# Designing a minibinder against WcaF

The target is the bacterial colanic acid biosynthesis acetyltransferase WcaF.

Target sequence: MIHTDLSRYDNSDFKLGRGVVVRTIWYFINTLVFKSYLLPINSIKIGLLRLFGARVGKGVVIKPNVNIKYPWRLSIGEHTWIGEEVWIDNLTTVAIGANCCLSQGAFLLCGNHDFKKSTFDLITLPITLEDGVWIGAKSIVCPGVKAFSHSVLAVNSVATRDMEAYFVYQGNPAQKVKSRTIVE

Starting binder sequence: SDDEDDLIAEIVLYIVAGVIVYLEGASPERIRKILAIMNDPETRKKLREAVKEGDLDKFIEEFMRRFREL

This is the structural model for those sequences.
Amino acid sequence: MIHTDLSRYDNSDFKLGRGVVVRTIWYFINTLVFKSYLLPINSIKIGLLRLFGARVGKGVVIKPNVNIKYPWRLSIGEHTWIGEEVWIDNLTTVAIGANCCLSQGAFLLCGNHDFKKSTFDLITLPITLEDGVWIGAKSIVCPGVKAFSHSVLAVNSVATRDMEAYFVYQGNPAQKVKSRTIVE
Amino acid sequence: SDDEDDLIAEIVLYIVAGVIVYLEGASPERIRKILAIMNDPETRKKLREAVKEGDLDKFIEEFMRRFREL
Repeated sequence: MIHTDLSRYDNSDFKLGRGVVVRTIWYFINTLVFKSYLLPINSIKIGLLRLFGARVGKGVVIKPNVNIKYPWRLSIGEHTWIGEEVWIDNLTTVAIGANCCLSQGAFLLCGNHDFKKSTFDLITLPITLEDGVWIGAKSIVCPGVKAFSHSVLAVNSVATRDMEAYFVYQGNPAQKVKSRTIVE
Repeated sequence: SDDEDDLIAEIVLYIVAGVIVYLEGASPERIRKILAIMNDPETRKKLREAVKEGDLDKFIEEFMRRFREL
């Protein structure tokens, strides 16, 4: 019987975007500054992200204990809120639009594995959140998902497919449950 | 602001120092070079400029240039 054999795993084709030195420096910055409650100065976090290659719009707020894998593959549009305990595991491109909200503990997951192969090969797919998207607390956005403008992922939900603009999705896997109506 | 850019540069410098010590070990020569870079006004100015421009490659190039010179 064919079985999983992690000793045969080989991700040498996966491109990291920066060399080991830069990745190591970012690892410690991410751990000591972003995943910490000790330095709650938002402008310093934004400056560090920009220095390391992220595109970050004006008015972005990053709360404490946020985990960001590769800033050089990240863009965040203006006025977006990144809540506490958010994990941006952007093994490839994550593009977040303007006026988005990622609530506490939201998880953007670009990585997957091909479980049908004994080698458990790495699969990475980008995530796009268009303007006005709200990702609810403790919700997961899966690899390759595009959340269209002002879509909503309800609390504790898992988006496995694209979310249509101005609709609310709920559950695991998340299903469209109602429209989003915004009033003045 | 220049003060925020200098603080960012200082944070990155302390992390780089820690990474070098962690990966390659603490030697008197490495520590001397790191301290010299941290205390050189001309180098600090160039590092702050790289931060202001959002240019990590410029930051690393200036650090390495001084590190190799010392």

All structures here are computed models, and every verdict on binding is a prediction drawn from them, not a measurement.

## 1. L56->Y

The template, meaning the best design so far, is initially the starting binder. Its L56, in helix 4, rests against target V22, L51 and F52. Does L56->Y weaken the interaction?

Yes, the predicted interaction is far weaker, and the template stays. The model finds no reliable binding arrangement. Tyrosine's large ring and polar hydroxyl probably fit this hydrophobic patch poorly.

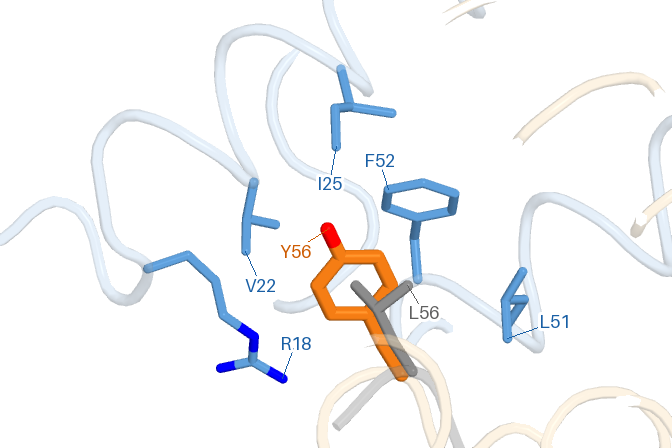
L56->Y near target R18, V22, I25, L51 and F52, with the old side chain gray, the new one orange and target residues blue. These views use one predicted model apiece and draw its polar contacts as dashes; some don't hold up in repeat predictions, and the text doesn't count them.

## 2. L56->I

Binder L56 again starts against target V22, L51 and F52. Does L56->I make the association less stable?

No, the modelled association becomes more stable, and this design becomes the template. I56 keeps all three contacts and forms a backbone-to-backbone hydrogen bond with target L51, while binder I60 gains contact with target I25. Isoleucine is as large as leucine but branches nearer the backbone, which may seat helix 4 better.

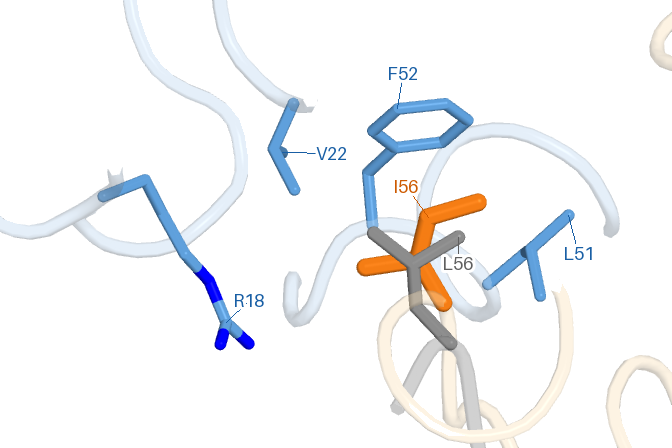
L56->I beside target R18, V22, L51 and F52.

## 3. D57->E

Binder D57, in helix 4, forms a salt bridge with R18 in a target loop. How does D57->E alter recognition of the target?

Predicted recognition is about the same, so the template is kept. E57 also bridges to R18, whose flexible side chain can presumably meet either acid.

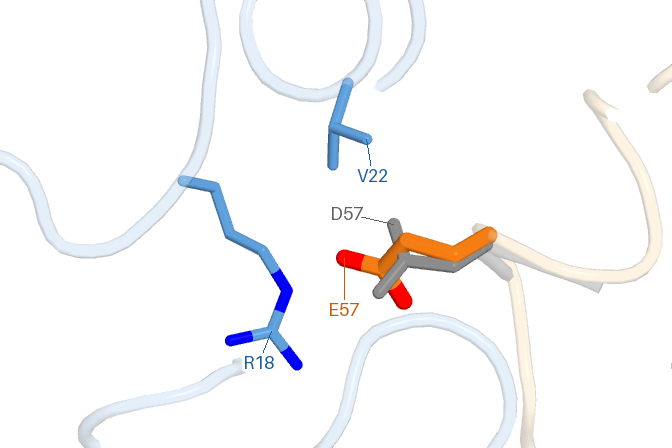
D57->E with target R18 and V22.

## 4. E4->D

Binder E4, in helix 1, hydrogen-bonds to target S43 and lies against I44. How would E4->D change engagement with the target?

It is expected to leave engagement essentially unchanged, and is not adopted. D4 preserves both contacts, so the shorter acid apparently reaches far enough.

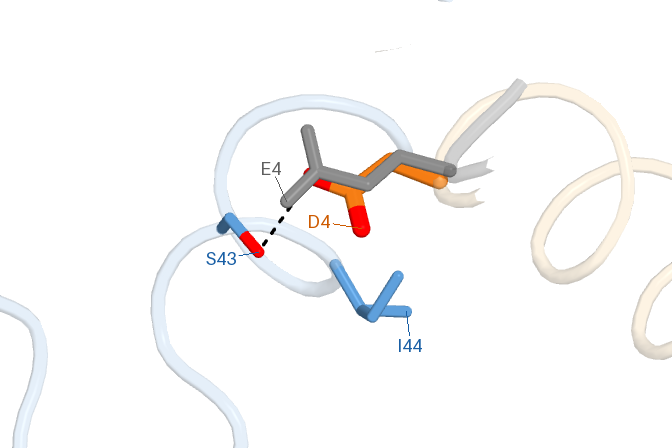
E4->D next to target S43 and I44.

## 5. D55->A

Binder D55, in the loop before helix 4, only grazes target L51. Does D55->A weaken the interaction?

No, the computed interaction is essentially unaffected, and the template stands. A55 is just as peripheral, suggesting that the acid contributes little. Elsewhere, gains such as binder V19 against target I25 accompany losses such as binder I56 against target V22.

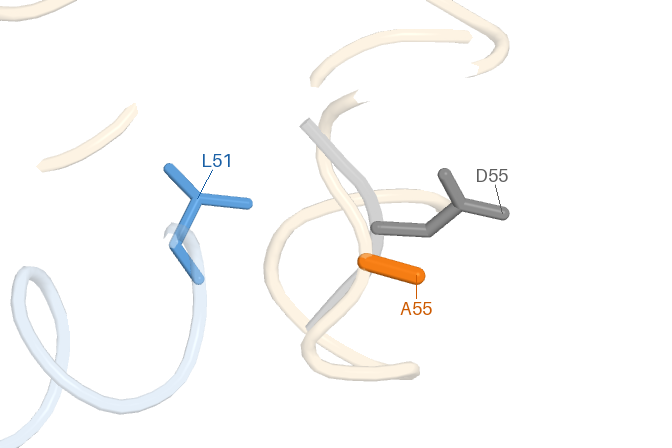
D55->A near target L51.

## 6. I20->V + G54->E + D55->N

Binder I20, in helix 1, has no lasting target contact. In the binder's loop, G54 brushes target R50 and L51, and D55 brushes L51. Does I20->V + G54->E + D55->N make the association less stable?

No, association is predicted to become more stable, and all three substitutions enter the template. E54 now lies against target R50, while V20 stays off the interface and N55 remains marginal. Binder V19 gains target I25 and binder L23 gains target V21, though binder I15 and I56 each lose a contact. An acid beside arginine plausibly helps, but no salt bridge appears and no substitution can be credited alone.

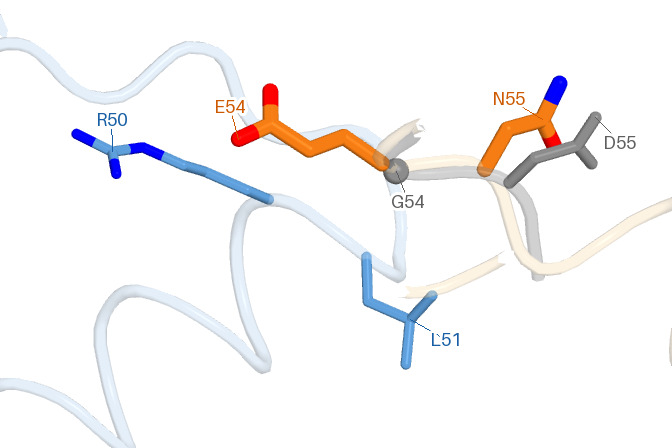
G54->E + D55->N alongside target R50 and L51.

## 7. I8->T + E54->N + D57->E

Binder I8, in helix 1, covers target I44, G47 and L48. Binder E54 meets target R50, and D57 pairs with target R18. How does I8->T + E54->N + D57->E alter recognition?

Modelled recognition worsens, leaving the template in place. T8 retains only L48, whereas N54 and E57 keep their partners. Binder L23 also loses target V21 and T24. A smaller, polar residue on a hydrophobic surface is a likely cause, though removing the charge at binder position 54 may contribute.

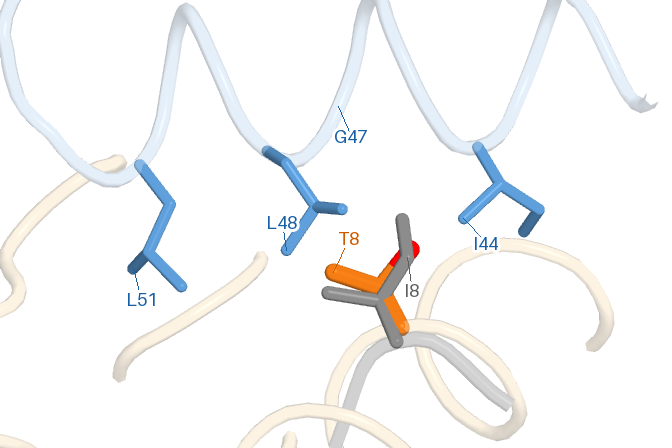
I8->T facing target I44, G47, L48 and L51.

## 8. E4->V + V12->I + M64->S

Binder E4 contacts target S43 and I44. Binder V12, in helix 1, skims target I29, L48, L51 and F52, and M64, in helix 4, leans on target V21. How would E4->V + V12->I + M64->S change engagement?

It greatly weakens predicted engagement and is discarded. I12 presses against all four neighbours, but V4 loses the hydrogen bond to S43 and S64 scarcely reaches V21. Those losses may outweigh the added packing, or isoleucine may crowd the interface.

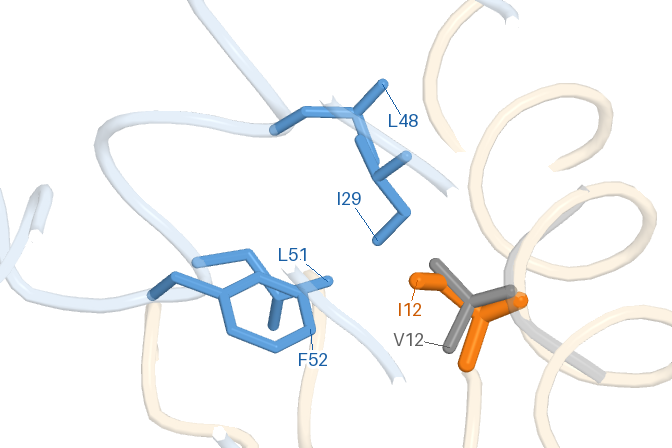
V12->I among target I29, L48, L51 and F52.

## 9. L35->R + E54->G + I56->L

Binder L35, in helix 2, has no persistent target contact. Binder E54 rests on target R50, and I56 on target L51 and F52. Does L35->R + E54->G + I56->L weaken the interaction?

Yes, the computed interaction is much weaker, so the template remains. G54 only skims the target, and R35 makes no stable contact. L56 keeps its packing and the backbone hydrogen bond to L51, so that bond does not require isoleucine. Undoing two previously adopted substitutions may explain the drop, but the charge at position 35 could also disturb the binder's fold.

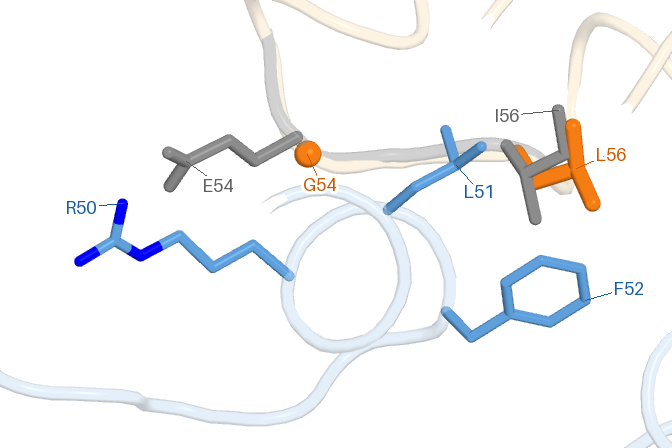
I56->L + E54->G beside target R50, L51 and F52.

## 10. E4->K + Y22->R + E54->D

Binder E4 hydrogen-bonds to target S43 and touches I44, Y22 in binder helix 1 grazes target T24, and binder E54 meets target R50. Does E4->K + Y22->R + E54->D make the association less stable?

Yes, the modelled association becomes less stable, and the template is retained. K4 touches S43 and I44 without the hydrogen bond, binder R22 reaches target F28, and D54 stays against R50. Binder L23 loses target T24. The missing bond may matter, as may adding positive charge toward a target face bearing arginines.

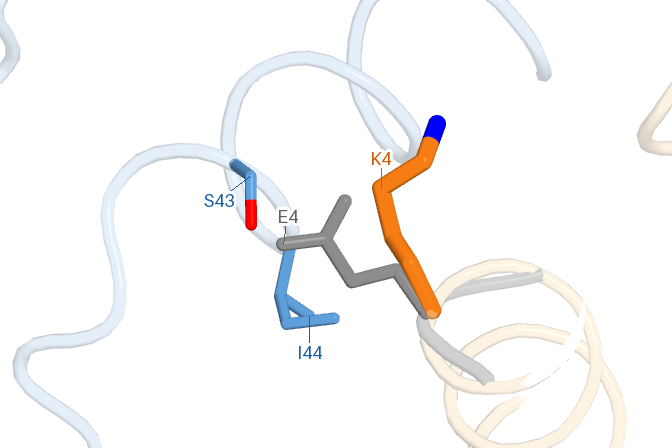
E4->K at target S43 and I44.

## 11. I8->V + A50->L + D57->E

Binder I8 sits on target I44, G47 and L48, A50 in binder helix 3 brushes target L51, and binder D57 pairs with target R18. How does I8->V + A50->L + D57->E alter recognition?

Recognition is predicted to worsen, and none of these is carried forward. V8 keeps the same neighbours, L50 remains marginal, and E57 holds the salt bridge but loses its packing against R18. Binder V19 loses target I25 and binder L23 loses target V21 and T24, despite gains elsewhere. Valine may underfill its site, but the contacts identify no single cause.

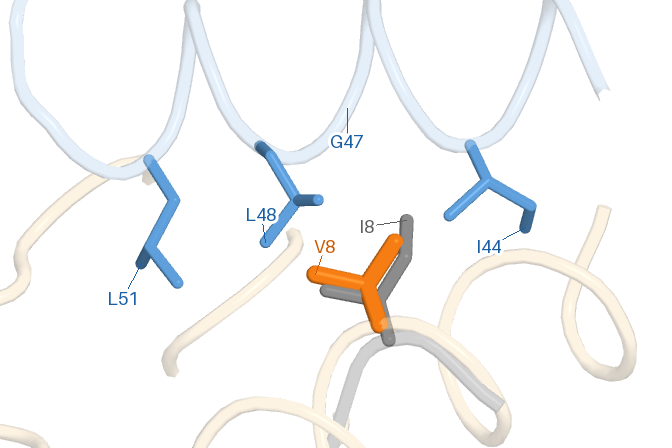
I8->V opposite target I44, G47, L48 and L51.

## 12. I11->Y + L23->N + D57->Y

In binder helix 1, I11 lightly touches target V33 and I44, and L23 covers target V21 and T24. Binder D57 bridges to target R18. How would I11->Y + L23->N + D57->Y change engagement?

Expected engagement falls sharply, so the template holds. Y11 settles against V33, but N23 loses steady contact. Y57 trades the salt bridge for a hydrogen bond and lies against target R18 and V22. Binder I60 and M64 lose target V22 and V21, respectively. The new aromatic contacts seemingly cannot replace the charge pair and aliphatic packing.

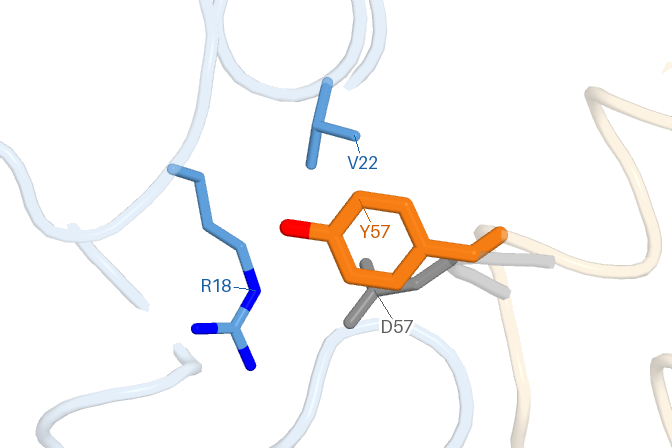
D57->Y near target R18 and V22.

## 13. V19->A

Binder V19, in helix 1, nestles against target T24, I25 and F28. Does V19->A weaken the interaction?

Yes, it weakens the predicted interaction, and the template keeps valine. A19 makes no lasting contact, and binder L23, V51 and D57 lose packing against target V21, L51 and R18, respectively. This lone substitution suggests that valine's bulk helps seat the wider interface.

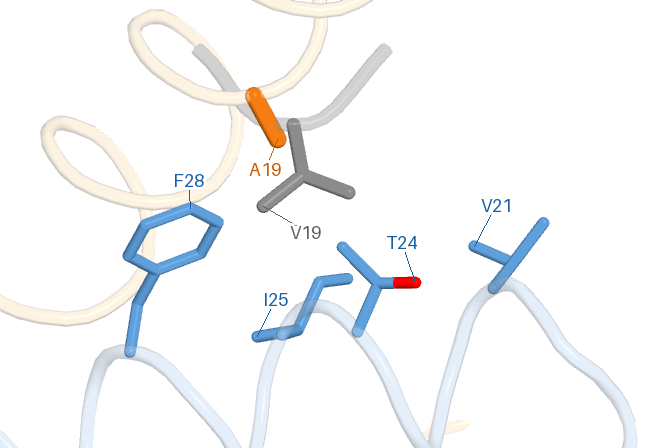
V19->A with target V21, T24, I25 and F28.

## 14. L7->I

Binder L7, in helix 1, rests on target I44. Does L7->I make the association less stable?

No, computed stability is about the same, and the template is unchanged. I7 keeps the contact, which apparently tolerates either branching pattern.

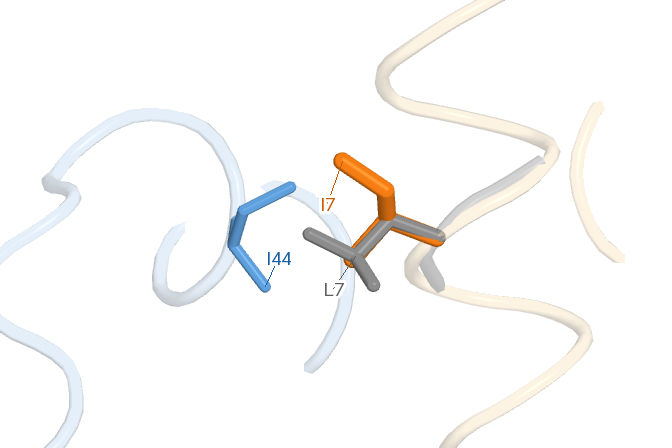
L7->I against target I44.

## 15. E4->V + E54->Y + D57->Y

Binder E4 contacts target S43 and I44, while binder E54 and D57 meet target R50 and R18, respectively. How does E4->V + E54->Y + D57->Y alter recognition?

Predicted recognition worsens, and the template stays. V4 touches only S43, without a hydrogen bond. Y54 lies against R50, and Y57 hydrogen-bonds to R18 and reaches target V22, but the salt bridge is gone. Binder L23 and M64 both lose target V21. Removing three acids probably sacrifices polar complementarity, though their separate roles are unresolved.

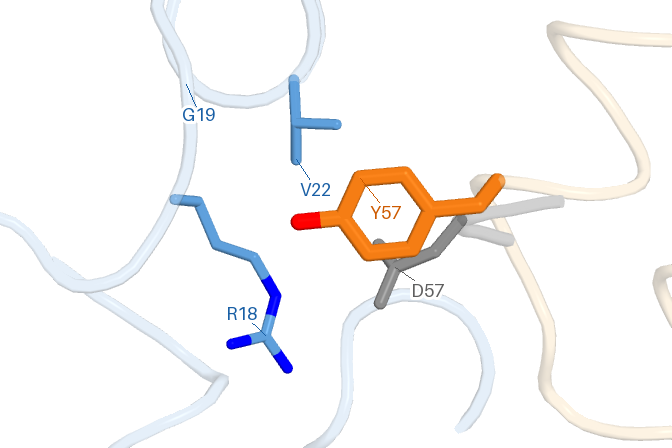
D57->Y beside target R18, G19 and V22.

## The resulting design and what WcaF favors

The best design overall is design 6, carrying I20->V + G54->E + D55->N + L56->I. It is predicted to bind far better than the starting binder, with a confidently modelled interface.

Final binder sequence: SDDEDDLIAEIVLYIVAGVVVYLEGASPERIRKILAIMNDPETRKKLREAVKEENIDKFIEEFMRRFREL

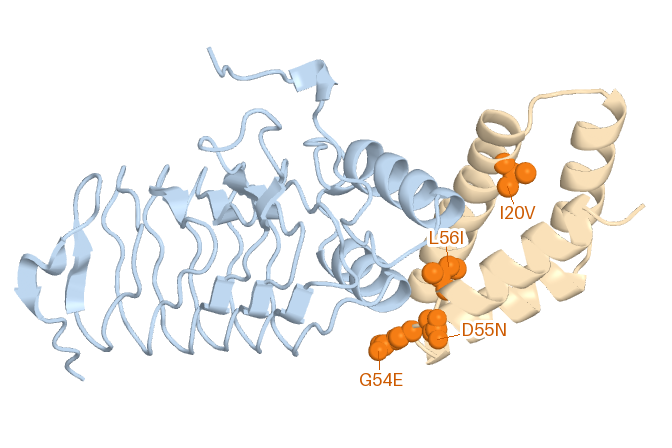
The final complex, with the target pale blue, the binder pale orange and side chains that differ from the start shown as orange spheres.

The predictions favor aliphatic side chains over the target's hydrophobic helices. Binder L7 and I8 cover the region around target I44 and L48. Binder I15, V16, V19, L23, I60 and M64 cover the stretch from target V21 to I29, and binder V51 and I56 meet target L51. Single substitutions give the clearest guidance: isoleucine over leucine at binder position 56, valine over alanine at 19, and either leucine or isoleucine at 7.

Around this core, the models favor acids at binder position 4 for target S43 and at 57 for target R18, where aspartate and glutamate perform alike. Glutamate at binder position 54, beside target R50, also looks useful, although it is never tested alone.

The predictions argue against tyrosine at binder position 56. Less certainly, because the evidence comes from combined substitutions, they discourage smaller or polar residues at binder positions 8, 23 and 64, and giving up the acids for extra hydrophobic contact.